# Fitting a nanobody to a mannose receptor-like protein

How does a binder hold a surface where greasy side chains sit beside polar loops? This site on macrophage mannose receptor 1-like protein, from Percomorphaceae, offers the rings of W24 and F67 and the hydrocarbon of L69 and I76, along with Q28, D77 and exposed backbone. Covering nonpolar groups releases water, but covering polar ones is costly unless they find new hydrogen-bond partners.

The target sequence is: MMCPEGWEVFQGRCYSFVNEDMTWPQAQSNCAMMDSMLVSVHSAQEYGFLQQLTSNNGNQNAWLGGFYLQDQWLWIDGSWFYNNSWGSESPDSSNPCLLLNTYVAWSNSPCNVGGFASICVKNSNVRKSIFVFA

The starting nanobody, 122 residues long, is: QVQLQESGGGLVQPGGSLRLSCSASGSISFLYIMGWYRQALGKQRELVANIMYGGNTNYIDSVKGRFTISRDNAKNMVYLQMNSLKPEDTAVYFCNAKALNFSEGLTLDDYWGQGTQVTVSS

Co-folded model of the target and the binder:
């Protein structure tokens, strides 16, 4: 599997750590401009990798592709969101955007706080695998 | 405020094709769902197709296999490729976008275009 220069590979996906403080919508827009998305986490192994990536870039937190809308947590890539091997999050319309934390389970924040780095993800090919129908 | 502008409508013979485009401009937030609705003369507006930011699509049964919705997230564009058009597809087609509003918590705001006429006749 080949990833673009400067992107890290893990289990067939390519990740870019964006070490620039942004709001959640700014971070997602930035990922979209790189033909990617804020990361949606599918396993505990992936979360551990992302924690290490974040730590290696000198951060404790980073925006993830999770958000709380209409009484449920959602991943931006449309995959199933469930509490798997991370801690529980209190549903809260005031804190509806998801953060990675390098030491514990994820946390959440108001989406318009501009103080966090972010992680973009795309598949290792250029088809934008998030298009499941055309 | 988000403004939606449709293009690509017109007159076409049965069996023909058209491609609708919709661009979003203005103070754009995250456009979580984009889609197309249509309203035939004397009828209620109905969903035709929508597409989530992540790429999941929904279609009404009458257009499945003939219409394809797609979007470009970087450009905030949505498209409807309409093939094998039938007289029953004649309607004004409206672009719709549901944007996340980050002002107080997280809610959805609904935006509509002005519509573009599609006419399928022999």
């Amino acid at each position: 599997m080949m990833c673009p220069e400067g992107w890290e590979v893990f289990q067939g996906r390519c990740y870019s750590f964006v070490n620039e403080d942004m709001t959640w919508p700014q971070a997602q827009s930035n990922c979209a401009m790189m033909d990617s998305m804020l990361v949606s986490v599918h396993s505990a192994q992936e979360y551990g990798f992302l924690q290490q990536l974040t730590s290696n870039n000198g951060n404790q937190n980073a925006w993830l592709g999770g958000f709380y809308l209409q009484d449920q947590w959602l991943w931006i890539d449309g995959s199933w969101f469930y509490n798997n091997s991370w801690g529980s999050e209190s549903p809260d319309s005031s804190n509806p955007c998801l953060l990675l934390n390098t030491y514990v389970a994820w946390s959440n924040s108001p989406c318009n706080v501009g103080g966090f780095a972010s992680i973009c993800v795309k598949n290792s090919n250029v088809r934008k695998s998030i298009f499941v129908f055309a | 405020q988000v403004q939606l502008q449709e293009s690509g409508g017109g007159l076409v013979q049965p069996g023909g094709s058209l491609r609708l485009s919709c661009s979003a401009s203005g103070s754009i937030s995250f456009l979580y769902i984009m889609g197309w609705y249509r309203q035939a003369l004397g009828k209620q507006r109905e969903l035709v197709a929508n597409i989530m930011y992540g790429g999941n699509t929904n279609y009404i049964d009458s257009v499945k296999g003939r219409f394809t919705i797609s979007r470009d997230n970087a450009k905030n564009m949505v498209y409807l490729q309409m093939n094998s058009l039938k007289p029953e597809d004649t309607a004004v087609y409206f672009c719709n976008a549901k944007a996340l509003n980050f002002s107080e918590g997280l809610t959805l705001d609904d935006y509509w275009g002005q519509g573009t006429q599609v006419t399928v006749s022999s």

Numbering runs sequentially along each chain and follows no antibody scheme. All structures and binding effects here are computed estimates that experiments would have to confirm.

Initially, the binder's CDR1 loop rests F30 against target W24, Q28 and I76, and Y32 against target F67, L69 and L74. In CDR2, Y53 hydrogen-bonds to target Q28 and lies against M37 and I76. CDR3 adds L100, F102, L106 and L108, spread from target W24 to L69. Each trial mutates the baseline, meaning the best design so far.

## G55->S and N56->Y

How does predicted affinity change with G55->S and N56->Y in CDR2? It rises.

Binder G55 has no stable contact and N56 only grazes target G78. Afterwards, S55 brushes target D77 while Y56 lies along D77, G78 and S79, plausibly because a flat ring covers this loop well. The pose also shifts, letting binder Y32 reach target I76 and hydrogen-bond to the W75 backbone. Neither mutation can be credited alone, and both enter the baseline.

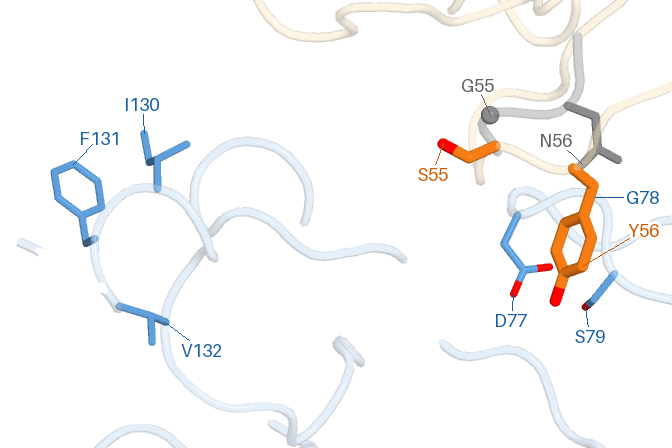
N56->Y and G55->S near target D77, G78 and S79, with old side chains gray, new ones orange and target residues blue. Throughout, dashed lines are the polar contacts of just the one model drawn; only those that persist from model to model count as bonds in the text.

## Y32->R, L100->F and F102->I

Is the variant with Y32->R, L100->F and F102->I predicted to be the better binder? No, it is predicted to be far worse.

In the baseline, binder Y32 touches target F67 and I76, L100 touches W24 and F67, and F102 meets W24, P25 and C111 while its backbone bonds to N112. The variant has no reliable pose. Bringing a charge to a nonpolar patch and reshaping two packed side chains could each contribute, and all are discarded.

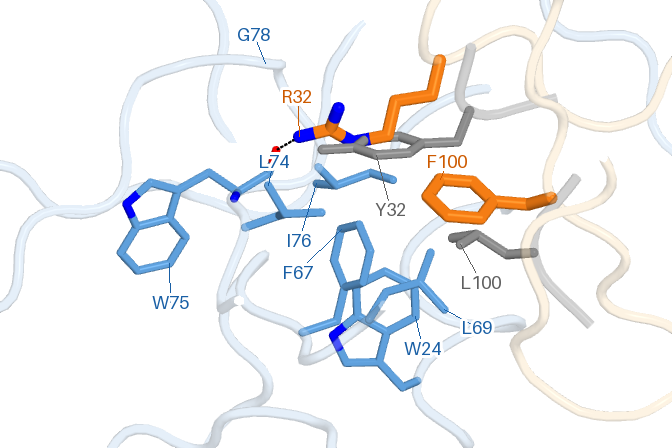
Y32->R and L100->F among target W24, F67, L69 and I76.

## Y53->D and L106->F

Do Y53->D and L106->F favor or disfavor binding? The prediction strongly disfavors the pair.

Binder Y53 rests on target M37, and L106 on target F67 and P96. Aspartate may suit methionine poorly, and phenylalanine may crowd the leucine's space, but the variant cannot be placed with confidence, so these remain guesses. The baseline stands.

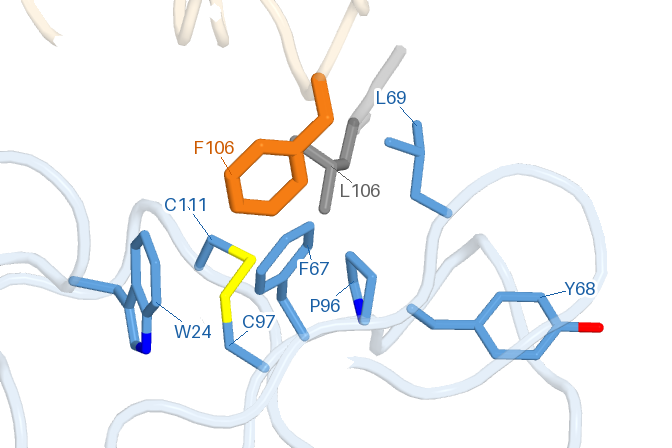
L106->F beside target F67, Y68 and P96.

## Y56->S, A99->P and L106->I

Might Y56->S, A99->P and L106->I make this a weaker binder? Yes, a far weaker one is predicted.

Serine removes the ring covering target D77 to S79, and isoleucine moves the branch of the side chain facing target F67 and P96. Binder A99 has no lasting contact, though proline could distort CDR3. No dependable pose emerges to separate these effects, and none of the mutations is kept.

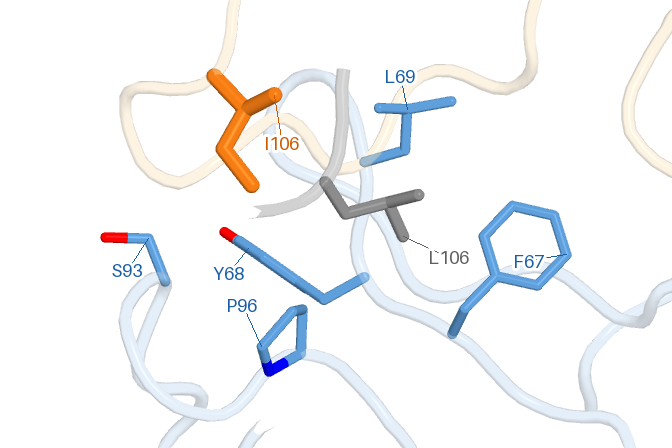
L106->I near target F67 and P96, with the variant laid onto the earlier design's pose.

## Y56->R

What happens to binding when the binder carries Y56->R? It is expected to deteriorate.

Where tyrosine covers target D77, G78 and S79, arginine only skims G78 and makes no salt bridge with D77. In this setting it seems to give up packing for little return, so Y56 stays.

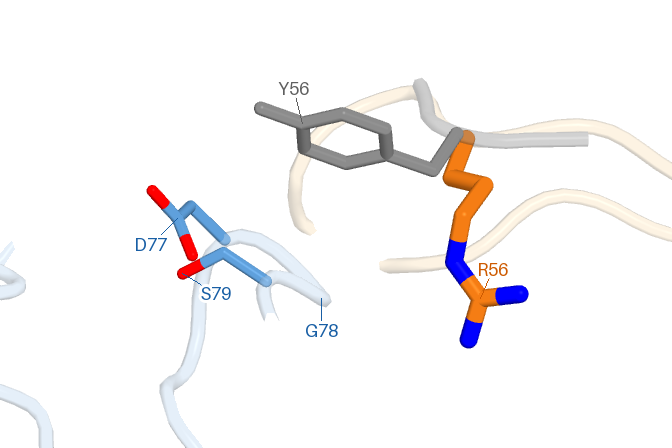
Y56->R next to target D77, G78 and S79.

## G54->R

Would a G54->R variant lose grip on the target? Yes, its modelled grip loosens.

Binder G54 forms a backbone-to-backbone hydrogen bond with target D77, whereas R54 holds no steady contact. The pose moves, and binder Y32 loses its bond to the target W75 backbone. Glycine probably permits a close approach that a long side chain prevents, and it is retained.

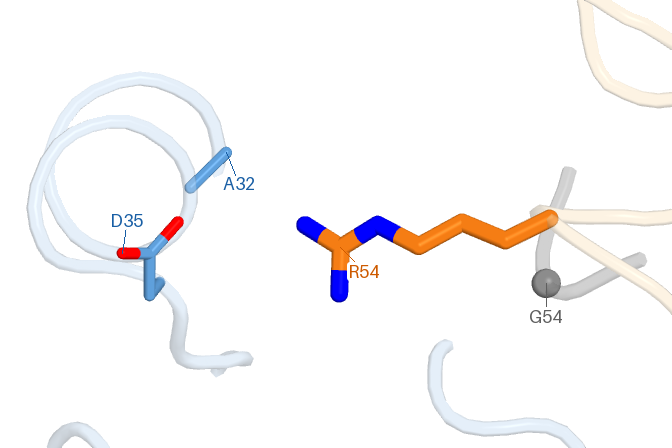
G54->R near target A32 and D35, with the old binder laid onto the new pose.

## Y32->N

How does predicted affinity respond to Y32->N? It falls sharply.

The binder's tyrosine spans target F67 and I76 and bonds to the W75 backbone. With asparagine, no trustworthy pose is found. A short amide is presumably a poor cover for this nonpolar patch, and since it is the only mutation, position 32 itself matters. The baseline is unchanged.

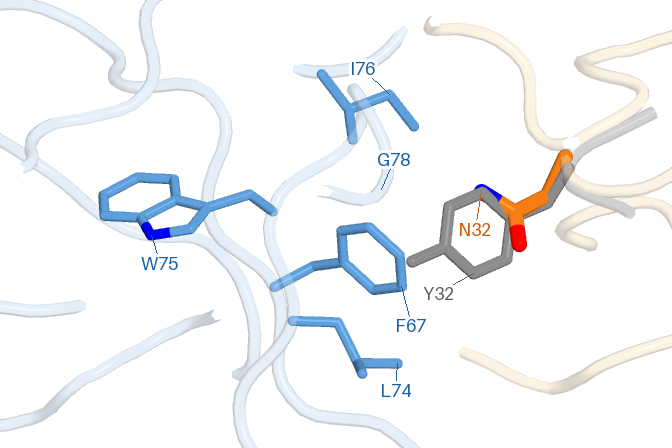
Y32->N facing target F67, W75 and I76.

## F30->L, Y53->R and Y56->R

Is the variant with F30->L, Y53->R and Y56->R predicted to bind better? Yes, it is.

Binder L30 keeps the phenylalanine's contact with target Q28 and adds P25, while R53 lies on target M37 as tyrosine did. R56 trades the ring's packing for a hydrogen bond to the target G78 backbone and contact with W80. Binder S29 also engages, bonding through its backbone to target Q28 and hydrogen-bonding to the target's own S29.

Y56->R alone was unfavorable, so its value appears to depend on its neighbors. The three mutations join the baseline as a set.

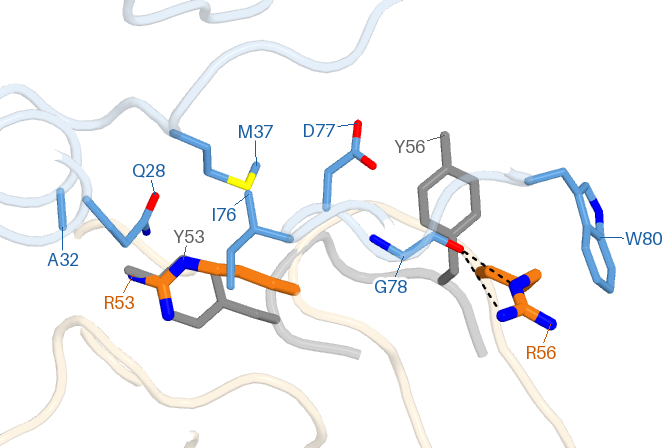
Y53->R and Y56->R among target M37, D77, G78 and W80.

## L108->S

Does L108->S in CDR3 favor or disfavor binding? It favors binding in the prediction.

Serine touches target L69 just as leucine did. Meanwhile binder Y32 gains L69 and gives up target I76 and its bond to W75. The smaller residue may leave room for that ring to settle, although the contacts do not fully explain the gain. S108 is carried forward.

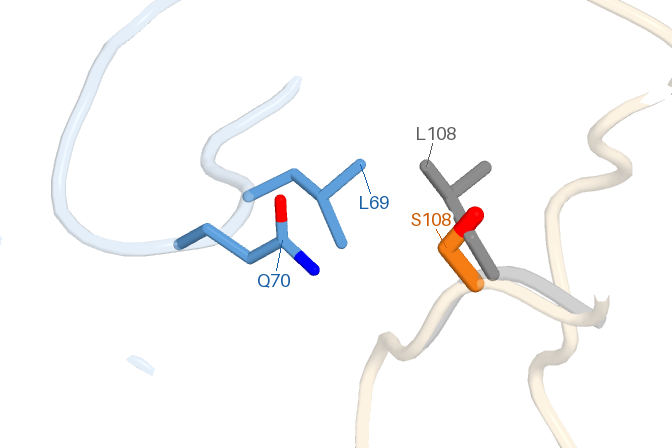
L108->S beside target L69 and Q70.

## S55->D

Might S55->D weaken the binder? No, the two are predicted to be about equivalent.

Binder S55 only brushes target D77, and aspartate makes no stable contact in a shifted pose. This position seems to contribute little directly, and the baseline keeps serine.

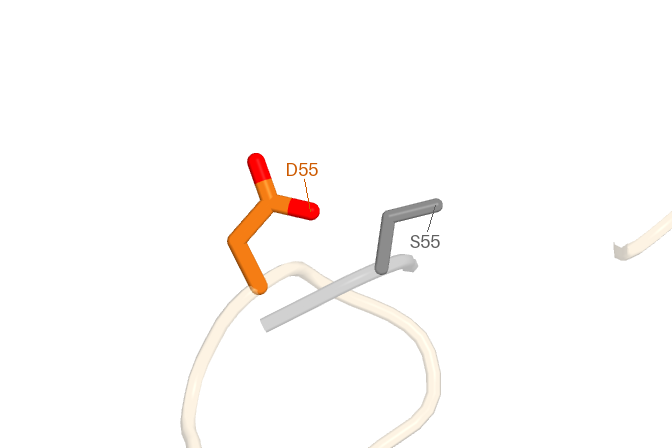
S55->D, with no target residue close enough to be drawn.

## Y32->L

What happens to binding with Y32->L? It is expected to worsen.

Binder Y32 now bridges target F67 and L69, while leucine touches F67 and I76. Binder R53 also loses a contact with target I76, and S108 loses L69. Hydrophobicity alone seems insufficient without the breadth of a ring, so tyrosine remains.

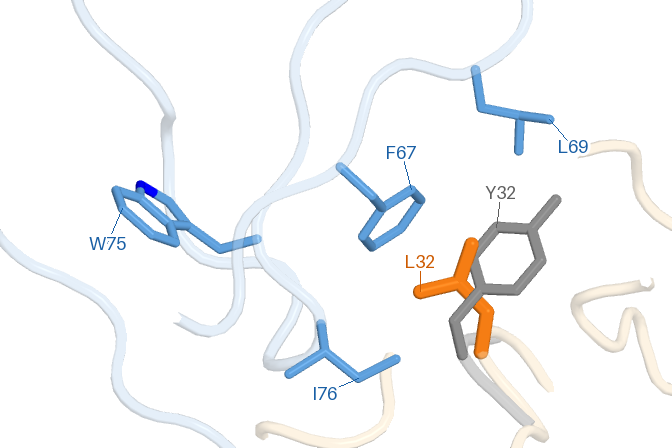
Y32->L among target F67, L69 and I76.

## Y32->W

Would a Y32->W variant lose its grip? No, the computed grip is about the same.

Tryptophan preserves the contacts with target F67 and L69 and extends to L74. A larger aromatic evidently fits, but the extra reach brings no clear advantage, and the baseline keeps Y32.

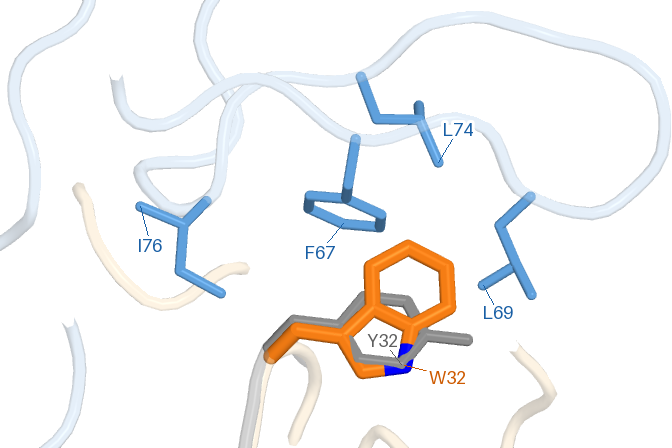
Y32->W against target F67, L69 and L74.

## Y32->Q

What does Y32->Q do to predicted affinity? It lowers it greatly.

Glutamine holds target F67 but not L69. As with leucine, binder R53 parts from target I76 and S108 from L69. The larger penalty may reflect placing a polar amide on greasy residues in addition to losing the ring. The mutation is dropped.

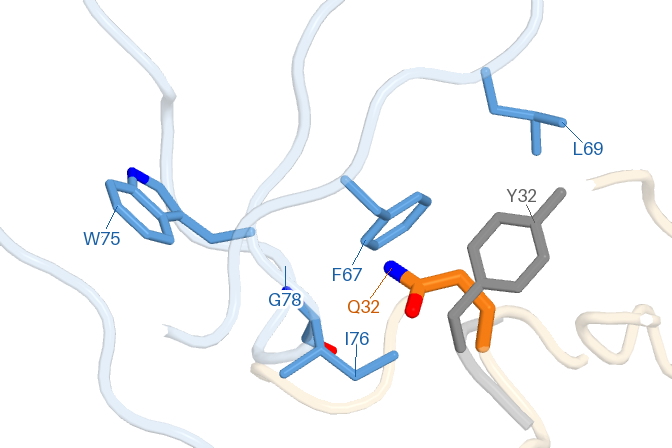
Y32->Q near target F67, L69 and I76.

## R53->Q, T107->V and S108->D

Is the variant with R53->Q, T107->V and S108->D predicted to be the better binder? No, it is predicted to be worse.

Binder Q53 keeps target M37 but exchanges I76 for D77. V107 grazes target L69 as threonine did, and D108 takes over serine's contact with it. Binder Y32 and M52 gain target L74, yet R56 loses its bond to the G78 backbone. That loss, or a charge beside leucine, could explain the decline. The baseline holds.

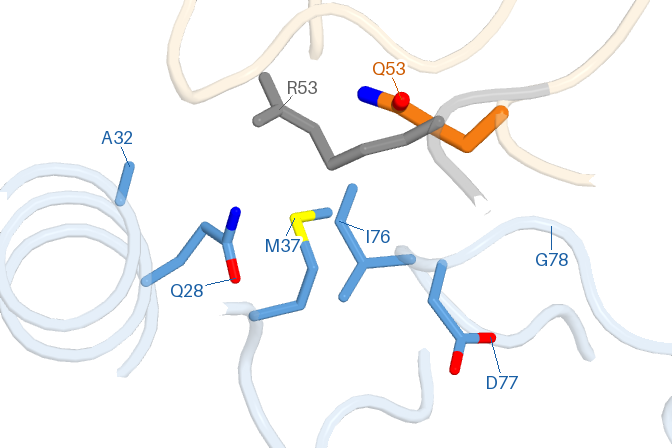
R53->Q near target M37, I76 and D77.

## L106->N

Does L106->N favor or disfavor binding? The prediction disfavors it.

Binder L106 nestles against target F67 and P96. Asparagine keeps P96 and hydrogen-bonds to the target Y68 backbone, but both it and binder Y32 lose F67. The new bond apparently cannot repay the lost nonpolar packing, so leucine stays.

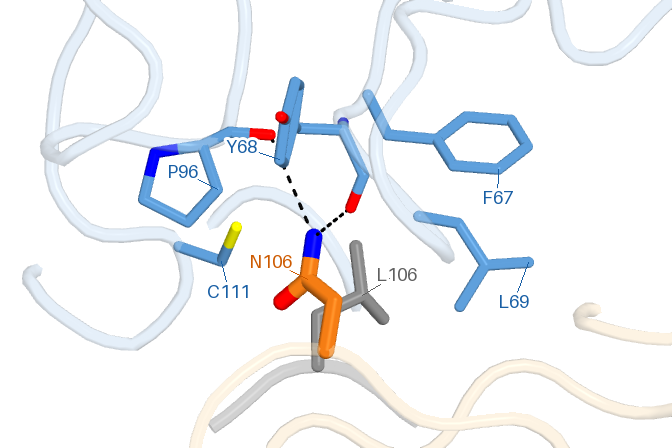
L106->N beside target F67, Y68 and P96.

## Y32->F and R56->I

Might Y32->F and R56->I make the binder weaker? Yes, it is predicted to be weaker.

Binder F32 retains the tyrosine's contacts with target F67 and L69. I56 lies on target G78 and S79, without arginine's hydrogen bond or its contact with W80. This points toward position 56, though the missing tyrosine hydroxyl may also matter. Neither mutation is adopted.

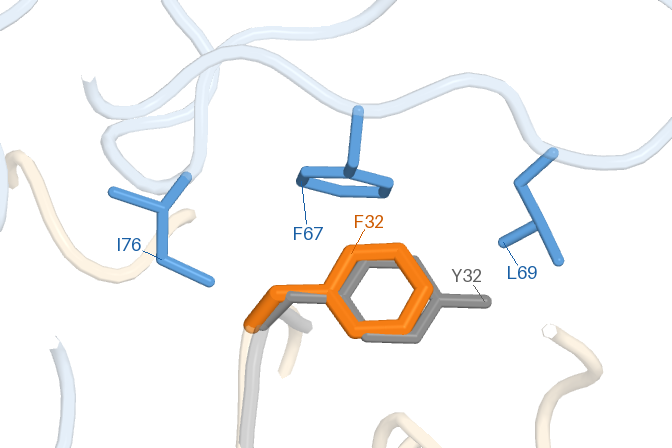
Y32->F against target F67, L69 and I76.

## The best design

The best design carries F30->L, Y53->R, G55->S, N56->R and L108->S. It is predicted to bind far better than the start, with a confidently modelled interface.

Its sequence is: QVQLQESGGGLVQPGGSLRLSCSASGSISLLYIMGWYRQALGKQRELVANIMRGSRTNYIDSVKGRFTISRDNAKNMVYLQMNSLKPEDTAVYFCNAKALNFSEGLTSDDYWGQGTQVTVSS

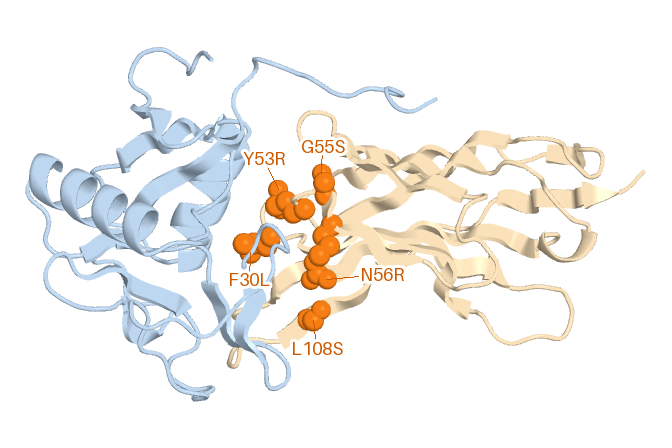
The final complex, with the target pale blue, the binder pale orange and side chains that differ from the start as orange spheres.

## What this target wants

The predictions favor nonpolar cover for the patch around target F67. Binder position 32 does best with a broad aromatic, tyrosine or tryptophan, across F67 and L69. Leucine suits position 106 against target F67 and P96, and a small serine suits 108 beside L69. Binder L100 and F102 cover target W24, although neither was tested alone.

Along the polar rim, the predictions favor glycine at binder 54 for its backbone bond to target D77. They also favor L30, R53 and R56 together, meeting target P25 and Q28, M37 and I76, and G78 and W80 respectively. Binder 55 tolerates serine or aspartate.

The changes to avoid, by these predictions, are an amide or leucine at binder 32, arginine at 54, arginine at 56 without its accompanying mutations, and trading the packing at 106 for a hydrogen bond.